# A nanobody against a Plasmodium falciparum thioredoxin domain-containing protein

The starting nanobody sits against strands and a C-terminal helix of its target, a thioredoxin domain-containing protein from Plasmodium falciparum.

Target: MKCYEMINMIHINIYLEQSIYIELKNTGSLNQVFSSTQNSSIVIKFGAVWCKPCNKIKEYFKNQLNYYYVTLVDIDVDIHPKLNDQHNIKALPTFEFYFNLNNEWVLVHTVEGANQNDIEKAFQKYCLEKAK

Starting design: EVQLVESGGGQVETGGSLRLSCQASGSTSSILVDAWFRQRPGKEREFVATILVETGRTTYGSSVKGRFTISRDNAKSTVYLQMNSLKPEDTAVYYCYARGGRLDSWGQGTQVTVSS

Structure prediction before any mutation:
Amino acid sequence: MKCYEMINMIHINIYLEQSIYIELKNTGSLNQVFSSTQNSSIVIKFGAVWCKPCNKIKEYFKNQLNYYYVTLVDIDVDIHPKLNDQHNIKALPTFEFYFNLNNEWVLVHTVEGANQNDIEKAFQKYCLEKAK
Amino acid sequence: EVQLVESGGGQVETGGSLRLSCQASGSTSSILVDAWFRQRPGKEREFVATILVETGRTTYGSSVKGRFTISRDNAKSTVYLQMNSLKPEDTAVYYCYARGGRLDSWGQGTQVTVSS
Repeated sequence: MKCYEMINMIHINIYLEQSIYIELKNTGSLNQVFSSTQNSSIVIKFGAVWCKPCNKIKEYFKNQLNYYYVTLVDIDVDIHPKLNDQHNIKALPTFEFYFNLNNEWVLVHTVEGANQNDIEKAFQKYCLEKAK
Repeated sequence: EVQLVESGGGQVETGGSLRLSCQASGSTSSILVDAWFRQRPGKEREFVATILVETGRTTYGSSVKGRFTISRDNAKSTVYLQMNSLKPEDTAVYYCYARGGRLDSWGQGTQVTVSS
């Protein structure tokens, strides 16, 4: 009966709990991903096929779907140079963590580089962990 | 859980200023993001401003950027919204919002009325 508190049921947001991986295609729209996503968090990885650290961390990144309700978006900066510029990406890989605040998506954290410890701490802090 | 209580609303002339406050209580150490939303007459609730607890980074809605400032006193778990150069279209109920983990918390709202 915890946060079922009837006095605040209308004011309690319950996000849909899904685990989704999206490789953003050449014709894909990041705005469409944001507008169609009902999860509490989105994590975007910016990388490139020539980026050796990006390739090393890719399987770890995808495996986070086993532990978190989150939408993961994988963006190749050579396929999406406009997004690279818009997000001011200065290092690869770069991970951006977003919160869904009542249908407003807010960038809450950025990890530059393939530092798995920093990435793992960010997932633990900003993503909803699945019950095991 | 977190409870939020807004204060500081009221009536003010166009061009005036108001400062809203939001006091958080309960599990306040779990708060990661504070925000303000507003609901104008006949409109849906809309985003006004956010502040990240850890870094202090702020983001503003386009209609208020440059006129409103969000800030946070971390020791008191209190969030402020300084509203300057107020316009009649800023008339709304202003809601404090906090997010920590998977639950959102909302205040009851405070009315701001800007007269021409």

Numbering runs sequentially along each chain, without an antibody scheme. All structures and binding changes here are computed, and none has been measured.

Binder Leu32, Val33 and Arg99 gather around target Phe99, while binder Phe37, Tyr97 and Arg99 cover target Leu101. In CDR2, Leu52 rests on target Val108 and Glu54 pairs with target Lys125. Each step changes the parent, the best design so far.

## CDR3 and CDR2

Step 1 changes binder Tyr97 to Ala and Arg99 to Lys, both in CDR3. Both original residues contact target Leu101, and the arginine also lies against target Phe99 and hydrogen-bonds to the backbone of target Ser40 and Asn100. My guess, from the prediction, is that the pair greatly weakens binding. The model cannot place the variant reliably. Lost packing and lost hydrogen bonds are both plausible causes, inseparable here.

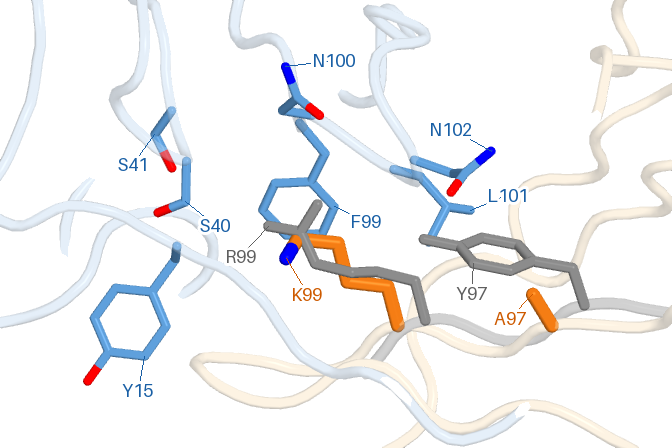
Binder Tyr97 to Ala and Arg99 to Lys, with old side chains gray, new ones orange, and target residues, including Ser40, Phe99 and Leu101, blue. These views use one predicted model apiece and draw its polar contacts as dashes; the description keeps to bonds found in a majority of the models.

Step 2 changes binder Arg57 to Lys in CDR2 and Leu103 to Phe in CDR3. The old residues only graze target Leu107 and Ile12, respectively. Given these changes, the model expects improved binding, and this becomes the parent. Lys57 still grazes target Leu107, and Phe103 has no steady partner. Elsewhere, binder Val33 gains target Val108, while binder Asp104 and Trp106 lose contacts with target Asn13 and His11. These shifts do not explain the gain.

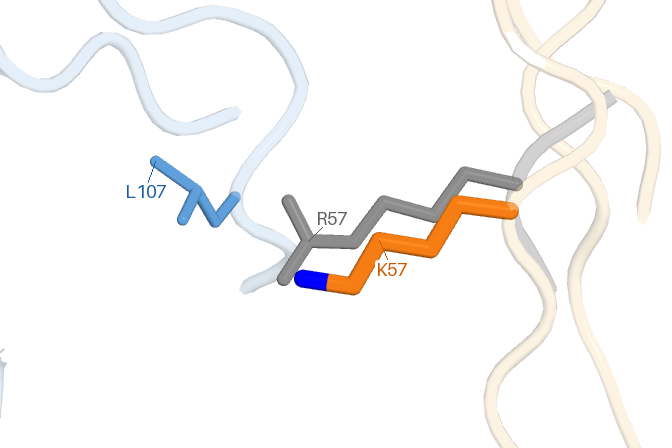
Binder Arg57 to Lys beside target Leu107.

Step 3 changes binder Gly101 to Leu in CDR3, where glycine scarcely reaches target Lys125, Cys127 and Leu128. After this change, the predicted affinity is higher, and the leucine carries forward. It lies along target Lys125 through Leu128, probably filling space that glycine leaves empty at the helix end. Other contacts rearrange, and binder Glu54 loses its hydrogen bond to target Tyr126.

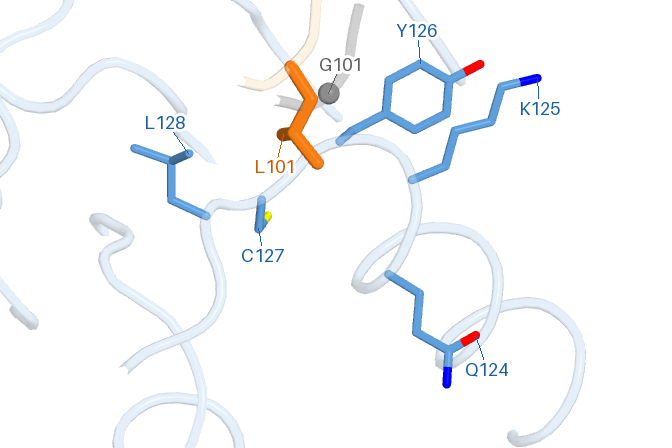
Binder Gly101 to Leu with target Gln124 through Leu128.

Step 4 changes that binder Leu101 to Lys, replacing the side chain lying along target Lys125 through Leu128. The model says this strengthens the interface, making it the new parent. Lys101 keeps contact with target Tyr126 and Cys127, hydrogen-bonds to the backbone of target Gln124, and forms a salt bridge with target Glu129. Binder Arg102 also pairs with that glutamate, and binder Glu54 regains its hydrogen bond. Lysine probably suits the site because its hydrocarbon stem packs while its charged tip reaches polar partners.

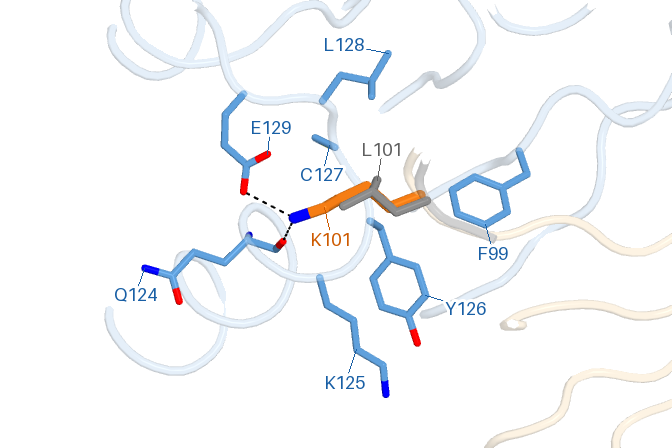
Binder Leu101 to Lys with target Gln124, Tyr126, Cys127 and Glu129.

Step 5 changes binder Leu52 to Trp, at the CDR2 contact with target Val108. Going by the prediction, my guess is that binding weakens sharply, so Leu52 stays. No dependable bound arrangement emerges. The indole may be too bulky to fit against the target strand.

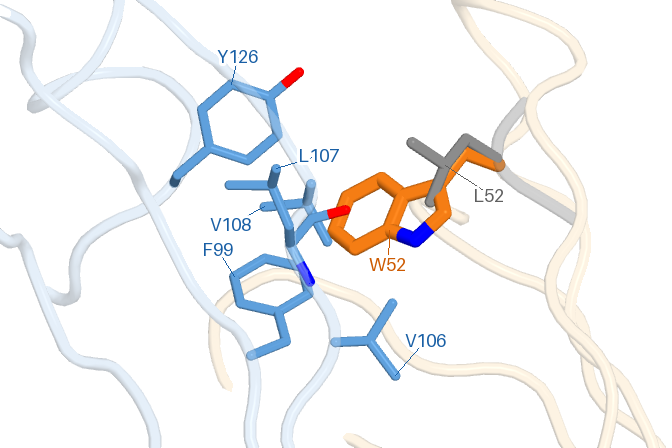
Binder Leu52 to Trp, laid onto the parent's pose, near target Val106, Val108 and Tyr126.

## Along CDR3 and the target loops

Step 6 changes binder Phe103 to Ile, where the ring now brushes target Ile12. Given isoleucine, the model expects diminished binding, and the parent stands. Ile103 finds no lasting contact, binder Arg99 loses target Ile12, and binder Lys101 gains target Leu128. Phenylalanine may support the loop's shape, but the contacts leave the cause unclear.

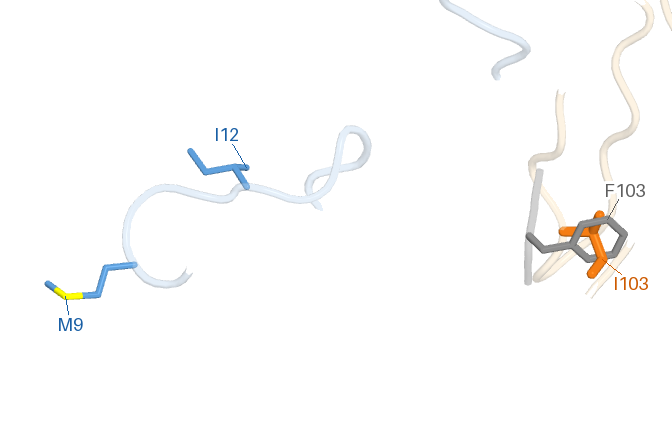
Binder Phe103 to Ile near target Met9 and Ile12.

Step 7 changes binder Lys101 to Asp and Asp104 to Asn. The lysine engages target Gln124, Tyr126, Cys127 and Glu129, while Asp104 only skims target His11 and Ile12. After both changes, the predicted affinity is far lower, and neither is kept. Both new residues make only glancing contacts. A short acid probably cannot replace lysine's reach and may repel target Glu129, though this step does not isolate it.

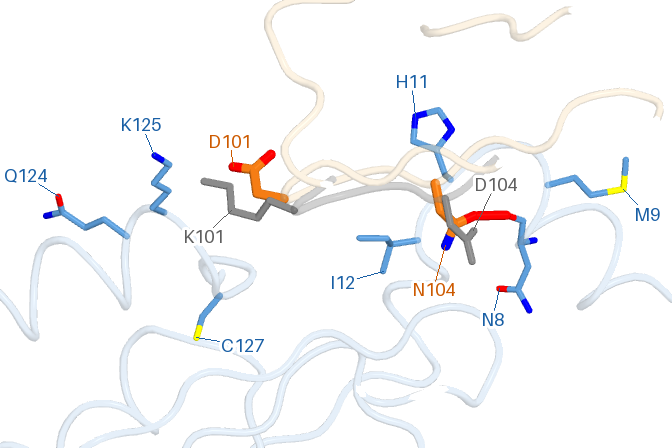
Binder Lys101 to Asp and Asp104 to Asn with target His11, Ile12, Gln124 and Lys125.

Step 8 changes binder Gly100 to Asp, where glycine lightly touches target Ile12 and Phe99. The model says this weakens the interface, so glycine remains. Asp100 hardly reaches target Phe99, binder Arg99 loses target Ile12, and binder Arg102 loses its salt bridge to target Glu129. The loop may need glycine's flexibility, or tolerate an acid poorly here.

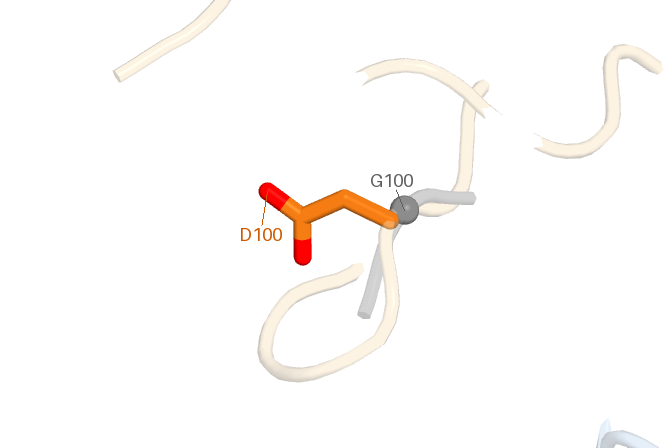
Binder Gly100 to Asp, with no target residue close enough to draw.

Step 9 changes binder Asp104 to Asn alone, at its faint contact with target His11 and Ile12. My guess from the model is that binding is about unchanged, and the parent stays. Binder residues 102, 104 and 106 gain backbone-to-backbone hydrogen bonds with target Ile12, Ile10 and Asn8, respectively, without evident benefit. This points to Asp101 as the likely liability in step 7. Binder Arg99 loses target Ile12 here too, so that loss alone is a poor explanation for earlier setbacks.

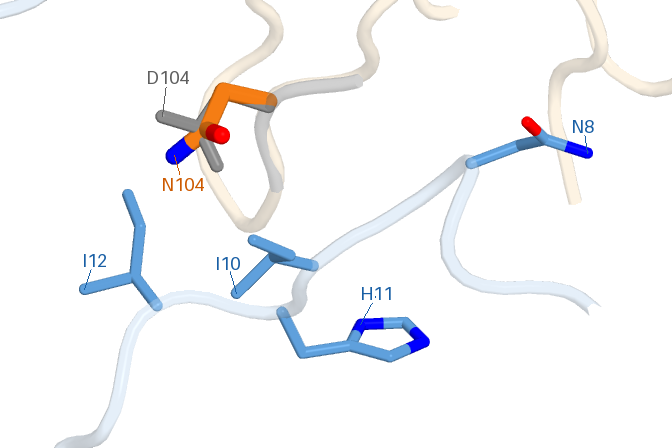
Binder Asp104 to Asn with target Asn8, Ile10, His11 and Ile12.

Step 10 changes binder Arg99 to Val and Asp104 to His. The arginine contacts target Ile12, Phe99 and Leu101 and bonds to the backbone of target Ser40 and Asn100, while the aspartate skims target His11 and Ile12. Given this pair, the model expects greatly diminished binding, and both are dropped. The variant has no trustworthy placement. Losing the arginine is the likelier cause, although histidine may contribute.

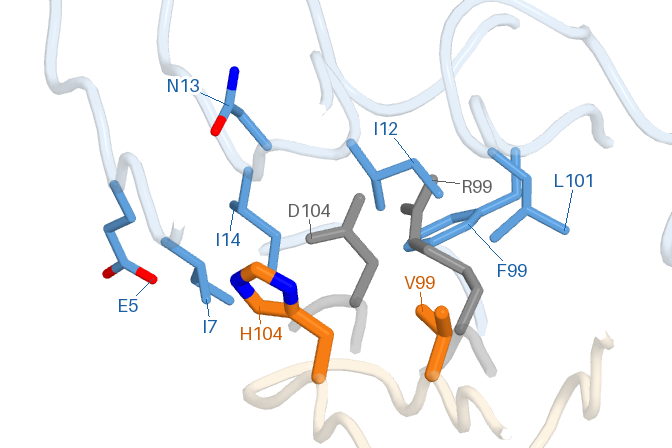
Binder Arg99 to Val and Asp104 to His with target Ile12, Asn13, Phe99 and Leu101.

Step 11 changes binder Asp104 to Glu, lengthening the acid that grazes target His11 and Ile12. Afterward, the predicted affinity is about the same, and Asp104 stays. Backbone hydrogen bonds form with target Ile10 and Ile12, and binder Ser105 meets target Met9. As with asparagine, the new bonds use the backbone, suggesting that this side chain matters little.

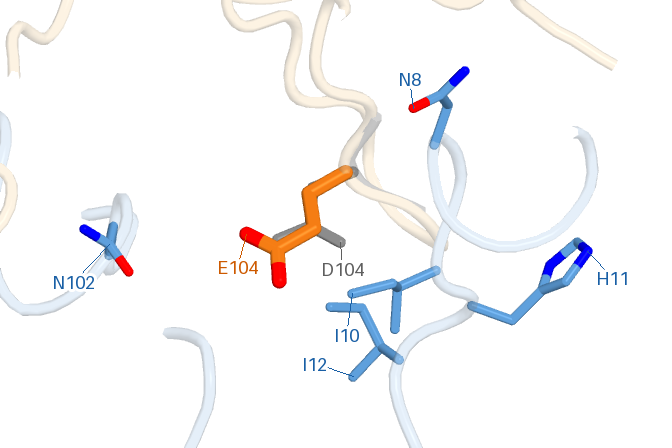
Binder Asp104 to Glu near target Ile10, His11 and Ile12.

Step 12 changes binder Gly100 to Glu and Ser105 to Asp. The glycine brushes target Ile12 and Phe99, and the serine has no regular partner. The model says the pair weakens the interface, so neither carries forward. Asp105 hydrogen-bonds to target His11, but Glu100 holds no contact, and binder Arg102 again loses target Glu129. The resemblance to step 8 suggests, without proving, that the acid at 100 is responsible.

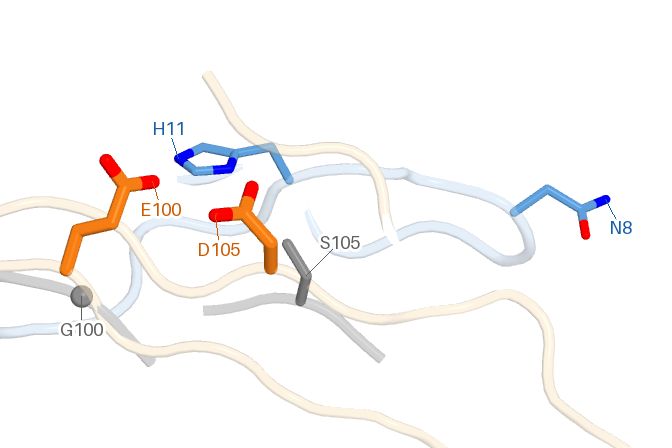
Binder Gly100 to Glu and Ser105 to Asp with target Asn8 and His11.

## The target's strands and helix end

Step 13 changes binder Leu52 to Ile and Lys101 to Arg. The leucine rests on target Val108, and the lysine engages target Gln124, Tyr126, Cys127 and Glu129. My reading of the prediction is that binding is roughly unchanged, so the parent holds. Ile52 retains target Val108. Arg101 keeps the backbone bond to target Gln124 and lies along target Lys125 through Cys127, without the salt bridge. Length and a hydrogen-bonding tip may matter more than that particular ion pair.

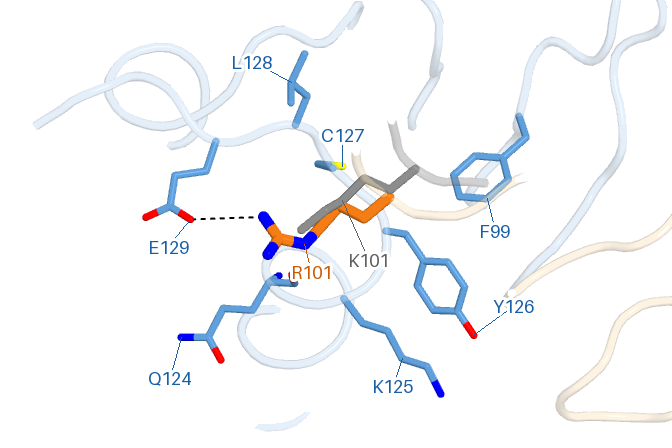
Binder Lys101 to Arg with target Gln124 through Glu129.

Step 14 changes binder Arg99 to Phe. The arginine lies against target Ile12, Phe99 and Leu101 and bonds to the backbone of target Ser40 and Asn100. Given phenylalanine, the model expects much poorer binding, and Arg99 stays. No convincing complex emerges. A phenyl ring can pack but cannot donate hydrogen bonds. Together with the lysine and valine variants, this suggests that the site needs arginine's flat guanidinium group and its several donors.

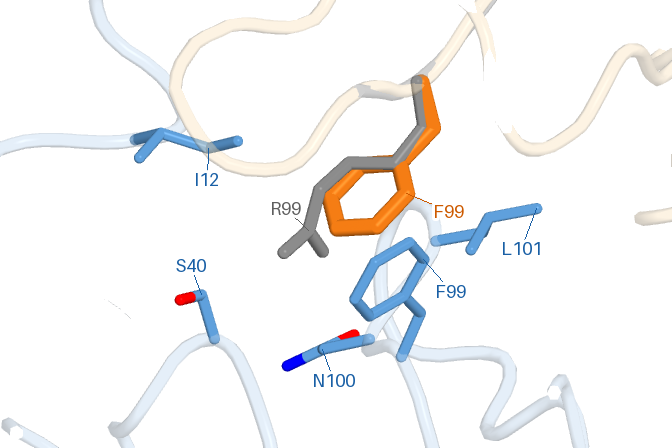
Binder Arg99 to Phe, laid onto the parent's pose, with target Ser40, Phe99, Asn100 and Leu101.

Step 15 changes binder Leu52 to Ile and Glu54 to Asp in CDR2. The leucine contacts target Val108, while the glutamate pairs with target Lys125 and hydrogen-bonds to target Tyr126. After these changes, the computed affinity is about the same, and the parent is retained. The packing and salt bridge survive, while the hydrogen bond disappears and so seems dispensable.

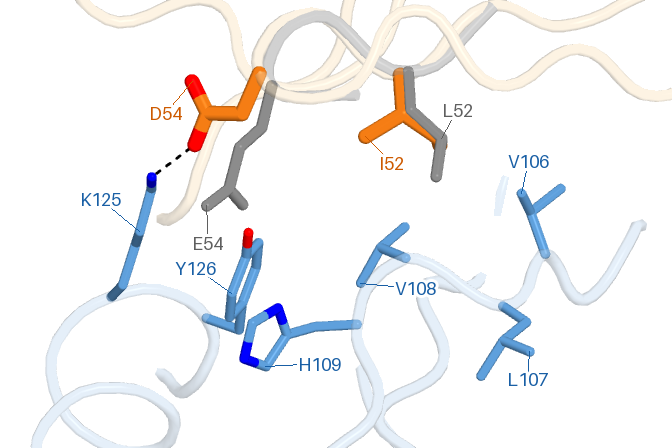
Binder Leu52 to Ile and Glu54 to Asp with target Val108, Lys125 and Tyr126.

Step 16 changes binder Tyr97 to Thr, replacing the CDR3 ring that covers target Leu101. The model says this weakens the interface, so tyrosine stays. Thr97 scarcely reaches that leucine, and binder Val33 loses it too. New contacts with target His11 and Tyr15 apparently cannot make up for leaving this hydrophobic side chain less covered.

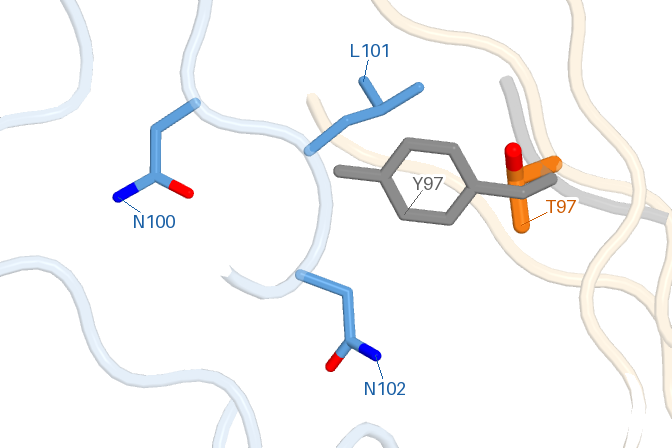
Binder Tyr97 to Thr with target Asn100, Leu101 and Asn102.

## The whole interface

The best design comes from step 4 and carries Arg57 to Lys, Gly101 to Lys and Leu103 to Phe. Its predicted binding is far better than the start's, and its interface is modelled with confidence.

Final design: EVQLVESGGGQVETGGSLRLSCQASGSTSSILVDAWFRQRPGKEREFVATILVETGKTTYGSSVKGRFTISRDNAKSTVYLQMNSLKPEDTAVYYCYARGKRFDSWGQGTQVTVSS

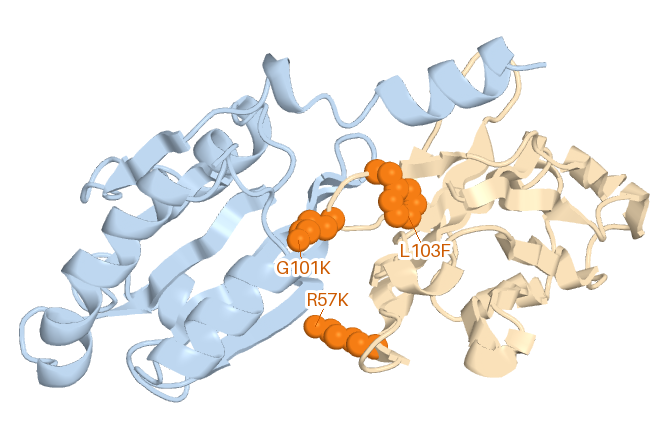
The final complex, with the target pale blue, the binder pale orange, and side chains that differ from the start as orange spheres.

The predictions favor a binder that covers target Phe99 and Leu101 with hydrophobic side chains, including a large ring at binder 97, and that reaches the target backbone with Arg99. At binder 101 they favor a long, positive side chain, lysine or apparently arginine, that packs along the helix end and bonds to target Gln124. In CDR2, they accept leucine or isoleucine at 52 against target Val108, and either acid at 54 opposite target Lys125.

They also prefer Phe to Ile at binder 103, for unclear reasons, while binder 104 tolerates Asp, Asn or Glu. Lys57 has no separately established benefit. The binder changes they disfavor are replacing Arg99, shrinking Tyr97, putting tryptophan at 52, and placing an acid at 100 or 101.